# Shaping a nanobody against a thioesterase domain

Our target is a thioesterase domain-containing protein from Betaproteobacteria.

Target sequence: MSGKPSKRALAQLLGRSRFMRAYGFQLVSADDDSCTISMPFRRALERPGGTVNGPALMAAADCAMWMAIKRHIGIEHDAVTAELNTAFLNAARRETVYCTARILKLGKRMIYGTAECHDRRGKLFTHHSVTYARI

Starting nanobody, numbered sequentially along the chain: QVQLVESGGGLVQAGGSLRLSCAASGFTSSITAMRWYRQAPGKEREWVAAIIAAGGKAYYADSVKGRFTISRDNAKNTVYLQMNSLKPEDTAVYYCNVLSRRGNGPTEEYWGQGTQVTVSA

Co-folded model of the target and the binder:
Amino acid sequence: MSGKPSKRALAQLLGRSRFMRAYGFQLVSADDDSCTISMPFRRALERPGGTVNGPALMAAADCAMWMAIKRHIGIEHDAVTAELNTAFLNAARRETVYCTARILKLGKRMIYGTAECHDRRGKLFTHHSVTYARI
Amino acid sequence: QVQLVESGGGLVQAGGSLRLSCAASGFTSSITAMRWYRQAPGKEREWVAAIIAAGGKAYYADSVKGRFTISRDNAKNTVYLQMNSLKPEDTAVYYCNVLSRRGNGPTEEYWGQGTQVTVSA
């Protein structure tokens, strides 16, 4: 097996995902401690009142966690979301959202971590616990 | 007790450089972001730059992008602001600001006393 995937390899994987294209996710950073993606504001992601809708924030968290997992287990190995819990803490207005995921437990079958959506100033929009199952 | 101690301010000619430091101590919770703000006389305080603890990524206000660099020494819990190509409109009191959290608890915010930066024409 190869070593851990580079940021470029992970970004390429993210760019190939048709499911994720509607959100515009971009890989900002990927290292042993965490992975961060960005989600630009798009009108399709707006709820009434000019804020980013909740499902989009949940998708960002799932994507950030997915990138973190691929960083650790390799692009050729797979895992699927088993559980995602979300706390909505502050509204994300018409702005770019950043989501940072960290793996807390890398088990044989189950992977557990957290993800947080925030702005570039550190304001926290959401907190998530995320469980993936290796397949 | 939490303390934020800024240093490195002063008088500099336009086009010059300064490096600000902020030493953070006394935290019993996890620092989540270290930030710089500034306030010019008669104006509202404005955000300048932030470095997010998770991932270590730096962000900047549009007015300072390309001229200022924020960095952190994790071992010393110290944040720096390298200010290059300074302009008279950068004249302000610069404040260190730190966000911290204990687990998933509420965010706590701390401010330094500020350090004066004056840029002469």

Every structure and outcome here reflects how a prediction model sees the interface, and none is a laboratory measurement.

## 1. Lys57→Glu/Asn104→Lys

We begin with Lys57→Glu/Asn104→Lys, and predicted binding is stronger than for the starting design. In the binder's CDR2 loop, Lys57 rests against target Val28. Glutamate keeps that contact and adds a hydrogen bond to target Ser29, whose hydroxyl is a natural partner for a carboxylate. Over in CDR3, position 104 gives up its hydrogen bond and packing with target His127 and leans on target Ala87 instead.

The binder's Lys65 also no longer sits near the like charge of target Arg120. The new hydrogen bond is an appealing explanation, but the swaps arrive together, so neither can claim the gain. Both carry forward into the parent, our name for the best design so far.

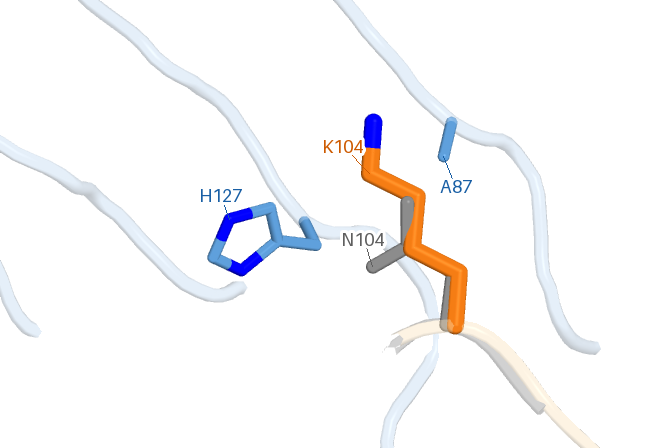
Asn104→Lys near target Ala87 and His127, with the old binder laid onto the new pose, the old side chain gray, the new one orange and target residues blue. The close-ups each come from a single predicted structure, whose polar contacts are dashed; only those that persist from model to model count as bonds in the text.

## 2. Gly55→Leu

With Gly55→Leu, the design comes out far behind in the prediction. In the parent, this CDR2 glycine just grazes target Ser34, Thr100 and Arg102. With leucine, the model cannot settle on a binding pose. Glycine fits tight spaces and allows backbone angles that other residues resist, so leucine may crowd the target or distort the loop. We keep glycine.

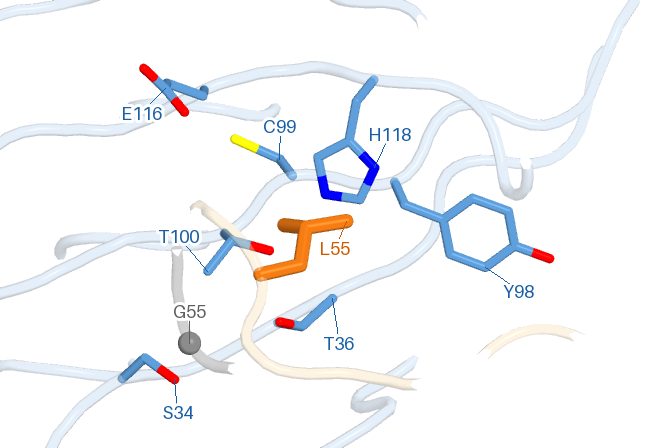
Gly55→Leu laid onto the parent's pose, with target residues including Ser34, Thr36, Tyr98 and Thr100.

## 3. Ile52→Thr/Glu57→Ser/Leu99→Arg/Arg101→Leu

Now take Ile52→Thr/Glu57→Ser/Leu99→Arg/Arg101→Leu, for which the predicted effect is strongly negative. No reliable pose emerges, so we can only ask what the old residues provide. In CDR2, Ile52 lies against target His118, and Glu57 meets target Val28 and Ser29. In CDR3, Arg101 forms a salt bridge with target Glu116 and touches target Leu124.

Leucine cannot make that salt bridge. Meanwhile, binder position 99 skims target Arg121, Gly122 and Lys123, where another positive charge could be repelled. Any of these changes might contribute, and the parent stays as it is.

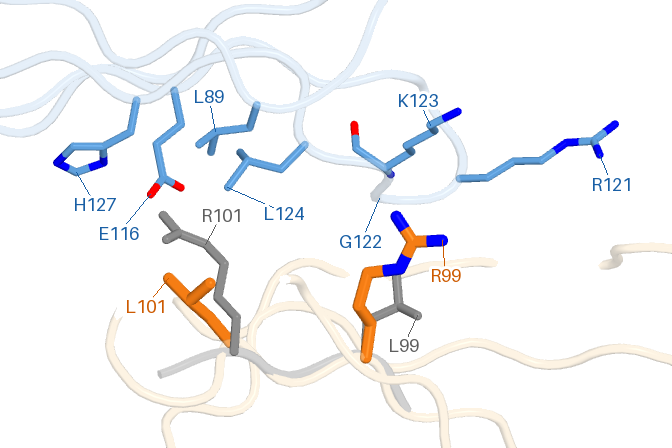
Leu99→Arg/Arg101→Leu laid onto the parent's pose, with target Glu116, Arg121, Lys123 and Leu124 among the residues drawn.

## 4. Ala54→Leu

Ala54→Leu comes out ahead in the prediction. Alanine, in CDR2, hardly reaches target Thr100, Arg102 and Glu116, whereas leucine settles against them. Remember that even charged side chains have hydrocarbon stems, which a leucine can cover. Elsewhere, binder Arg101 picks up target Leu89, and binder Lys104 leaves target Ala87.

This is a lone swap, so it earns the credit, probably by filling spare room over the target's strands. Notice how differently neighboring positions 54 and 55 take the same side chain. Leu54 joins the parent.

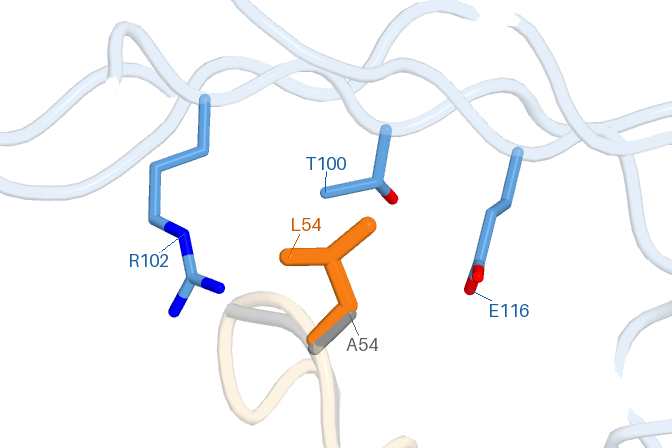
Ala54→Leu beside target Thr100, Arg102 and Glu116.

## 5. Gly105→Lys

For Gly105→Lys, predicted binding is much weaker. Neither residue makes a lasting contact with the target from this CDR3 position, so the contacts do not explain the drop. Look instead at the binder's own loop, where the new lysine sits between Lys104 and Pro106. Adjacent positive charges, or losing a flexible residue beside a rigid proline, might be costly in this setting. The swap is set aside.

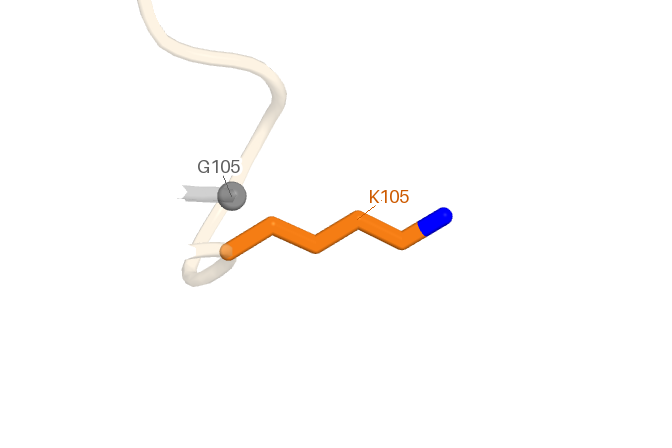
Gly105→Lys, with no target residue close enough to be drawn.

## 6. Ser30→Thr

Ser30→Thr leaves predicted binding essentially unchanged. Threonine adds a methyl group at a CDR1 position that has no steady hold on the target before or after. Farther off, binder Arg101 registers its salt bridge to target Glu116 again, along with packing and a hydrogen bond to target His127. Those shifts bring no overall advantage, and the parent retains serine.

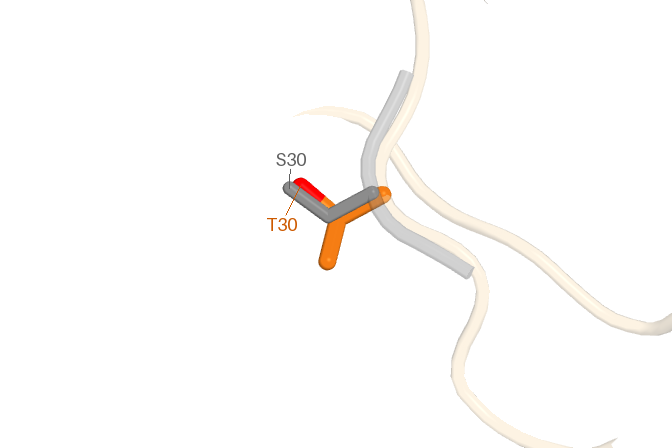
Ser30→Thr, with no target residue near enough to appear.

## 7. Arg35→Ile

The predicted effect of Arg35→Ile is sharply negative. Arg35, in the binder's CDR1, donates a hydrogen bond to the backbone of target Arg121. An arginine meeting an arginine may sound unfavorable, but the partner here is the main chain. Isoleucine is shorter and has no side-chain donor, and the model finds no convincing pose for it. That suggests Arg35 helps anchor the binder on this target loop, and it stays.

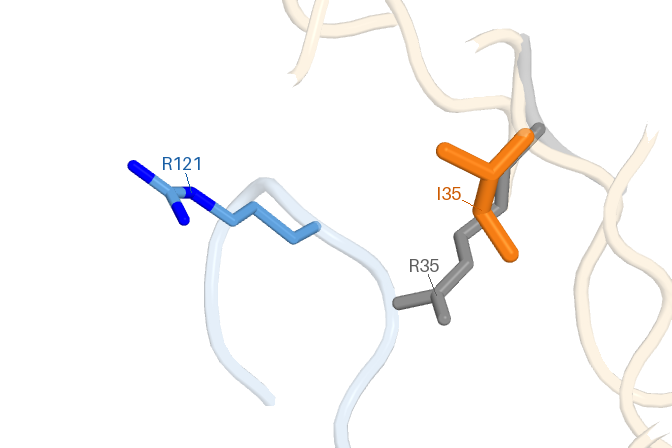
Arg35→Ile laid onto the parent's pose, next to target Arg121.

## 8. Ser30→Thr/Ala53→Val/Lys104→Asn/Pro106→Gly

Next comes Ser30→Thr/Ala53→Val/Lys104→Asn/Pro106→Gly, and predicted binding is stronger. Positions 30 in CDR1 and 53 in CDR2 stay out of regular contact, so the visible changes are in CDR3. Lys104 only brushes target Leu89, while the restored asparagine sits against target Ala87. Gly106 comes lightly up to Leu89, where proline had no stable contact.

Their binder neighbors benefit too. Thr107 now lies against target Leu89 and hydrogen-bonds to target Asn90, and Arg101 rests on target His127. Perhaps removing proline lets the loop settle closer. We cannot separate the contributions, although Thr30 alone made no appreciable difference. All four swaps enter the parent.

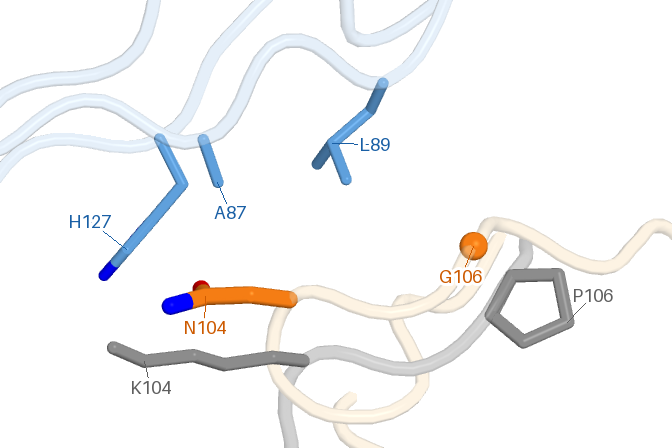
Lys104→Asn/Pro106→Gly near target Ala87, Leu89 and His127.

## 9. Thr32→Ala/Glu57→Ile

Thr32→Ala/Glu57→Ile falls well behind the parent in the prediction. In CDR1, Thr32 leans on target Leu124, and the smaller alanine loses that contact. In CDR2, isoleucine trades glutamate's hydrogen bond to target Ser29 for packing against target Thr36.

The losses spread: binder Ala33 leaves target Gly122, and binder Leu54 leaves target Ala115 and Glu116. The fit seems to loosen across both loops, though we cannot say which swap is responsible. Neither is kept.

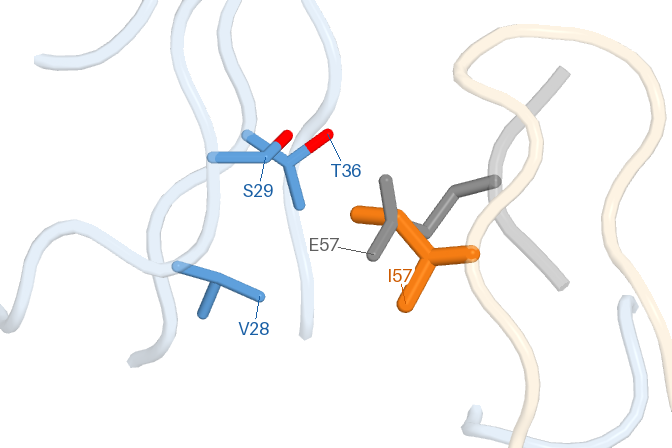
Glu57→Ile among target Val28, Ser29 and Thr36.

## 10. Gly105→Lys

We return to Gly105→Lys on the current parent, and the predicted effect is positive. Glycine and lysine both make only glancing contact with target Leu89. Elsewhere, binder Arg101 gains a hydrogen bond to target His127, and binder Lys65, which had drifted back toward target Arg120, is clear of it again.

Why does the result differ from trial 5? The lysine's neighbors are now Asn104 and Gly106, so the adjacent charge is gone and the loop has another flexible point. That is a plausible reading, though the parents also differ at positions 30 and 53. The lesson is that a swap's value can depend on its background. Lys105 carries forward.

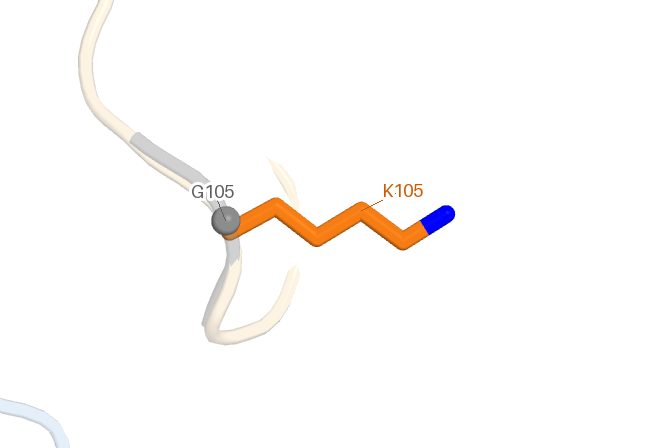
Gly105→Lys in the current parent, with no target residue close enough to be shown.

## 11. Arg35→Gln

Arg35→Gln makes predicted binding far weaker. Glutamine can donate hydrogen bonds, yet here it scarcely reaches target Arg121, and the bond to that backbone disappears. Being polar is evidently not enough at this CDR1 position. Arginine's reach, charge or shape may matter, and the parent keeps it.

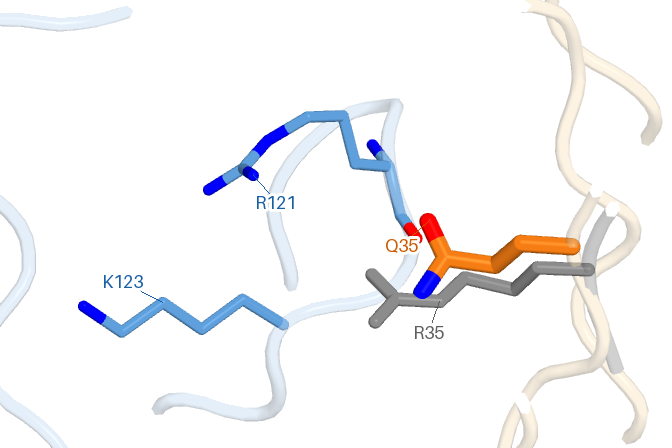
Arg35→Gln beside target Arg121 and Lys123.

## 12. Ala33→Asn/Arg35→Asp

With Ala33→Asn/Arg35→Asp, we get a large negative predicted effect. The model has no trustworthy pose for this CDR1 pair. The parent's small Ala33 fits against target Gly122, where asparagine may be too bulky. Aspartate might look attractive near a positively charged target loop, but it cannot replace arginine as a donor to the backbone of target Arg121. Since other replacements of Arg35 fare badly alone, we learn little about Asn33. Both swaps are dropped.

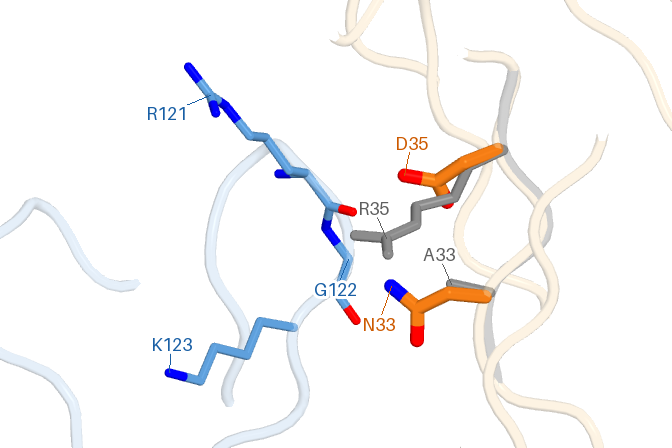
Ala33→Asn/Arg35→Asp laid onto the parent's pose, by target Arg121, Gly122 and Lys123.

## 13. Arg35→Asn/Glu57→Phe/Tyr59→His/Arg101→Lys

The combination Arg35→Asn/Glu57→Phe/Tyr59→His/Arg101→Lys lands far behind in the prediction. Interestingly, Asn35 preserves the hydrogen bond to the backbone of target Arg121, so that bond alone does not secure the interface. Phe57 covers target Val28, Ser29 and Thr36 but gives up the hydrogen bond to Ser29. His59 keeps tyrosine's contacts with target Tyr98 and Arg120 and loses target His118.

Now look at position 101. Arginine bridges to target Glu116, hydrogen-bonds to His127 and lies against Leu89, Leu124 and His127. Lysine holds on to Leu124 alone, perhaps because it has the charge without arginine's broad, flat tip. Binder Tyr60 also loses its backbone hydrogen bond to target Arg120, and binder Thr107 leaves target Leu89 and Leu124, although binder Leu99 gains target Lys123. No single swap can be blamed, and none is adopted.

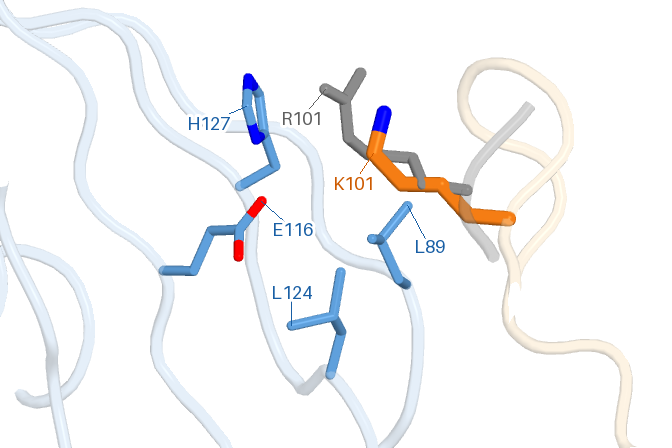
Arg101→Lys among target Leu89, Glu116, Leu124 and His127.

## 14. Tyr59→Asn

Tyr59→Asn comes out about level with the parent in the prediction. This CDR2 tyrosine spreads across target Tyr98, His118 and Arg120. Asparagine keeps only the contact with Arg120, but adds a hydrogen bond to its backbone. The new polar bond may offset the lost packing, so an aromatic ring appears optional here. With no clear gain, tyrosine remains.

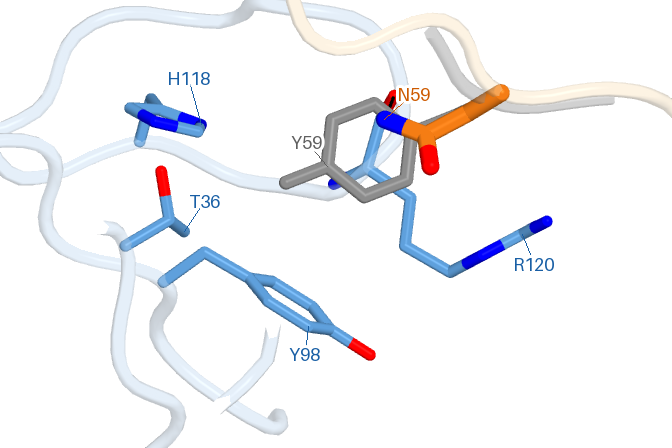
Tyr59→Asn near target Thr36, Tyr98, His118 and Arg120.

## 15. Gly106→Tyr

For Gly106→Tyr, the predicted effect is neutral. Despite its large ring, tyrosine only skims target Leu89, just as glycine does. This CDR3 position seems to accept bulk without putting it to use. It also tells us that any benefit from replacing Pro106 need not depend on glycine specifically. The parent is unchanged.

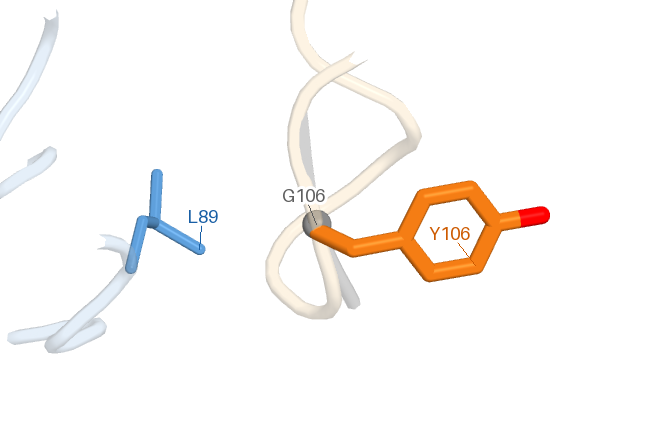
Gly106→Tyr beside target Leu89.

## What this target asks of a binder

The best design overall comes from trial 10, with a confidently modelled interface and much stronger predicted binding than the start. It carries Ser30→Thr/Ala53→Val/Ala54→Leu/Lys57→Glu/Gly105→Lys/Pro106→Gly, while position 104 is back to asparagine.

Final sequence: QVQLVESGGGLVQAGGSLRLSCAASGFTSTITAMRWYRQAPGKEREWVAAIIVLGGEAYYADSVKGRFTISRDNAKNTVYLQMNSLKPEDTAVYYCNVLSRRGNKGTEEYWGQGTQVTVSA

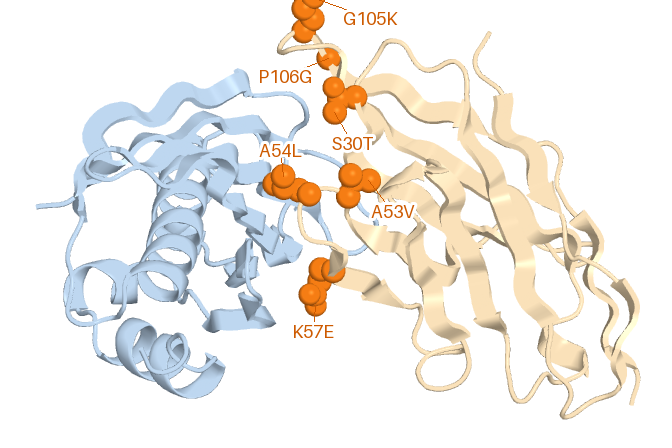
The final complex, with the target pale blue, the binder pale orange and side chains that differ from the start shown as orange spheres.

So what do the predictions favor? First, a grip on the target loop from Arg120 to Leu124. Binder Arg35 and the backbone of Tyr60 supply hydrogen bonds, while Thr32, the small Ala33, Ala50 and Leu99, and the framework's Trp47 provide packing. Arginine is the preferred residue at 35, and position 59 works with either tyrosine's ring or asparagine's hydrogen bond.

Second, they favor a CDR2 that fits the target's strands: hydrophobic Leu54 over target Thr100, Arg102 and Glu116, with glycine beside it at 55. The best design also keeps Ile52 on target His118 and Glu57 bonded to target Ser29, though neither is tested alone.

Third, they favor a CDR3 with Arg101 linking target Glu116 and His127, Asn104 on target Ala87, and Thr107 meeting target Leu89 and Asn90. Lysine at 105 helps when flanked by Asn104 and Gly106.

The predictions argue against replacing Arg35, putting a bulky leucine at 55, or placing Lys105 between Lys104 and Pro106. Be cautious, too, about changing Thr32, Glu57 or Arg101, since every combination that removes one of them from the parent is predicted to bind far more weakly.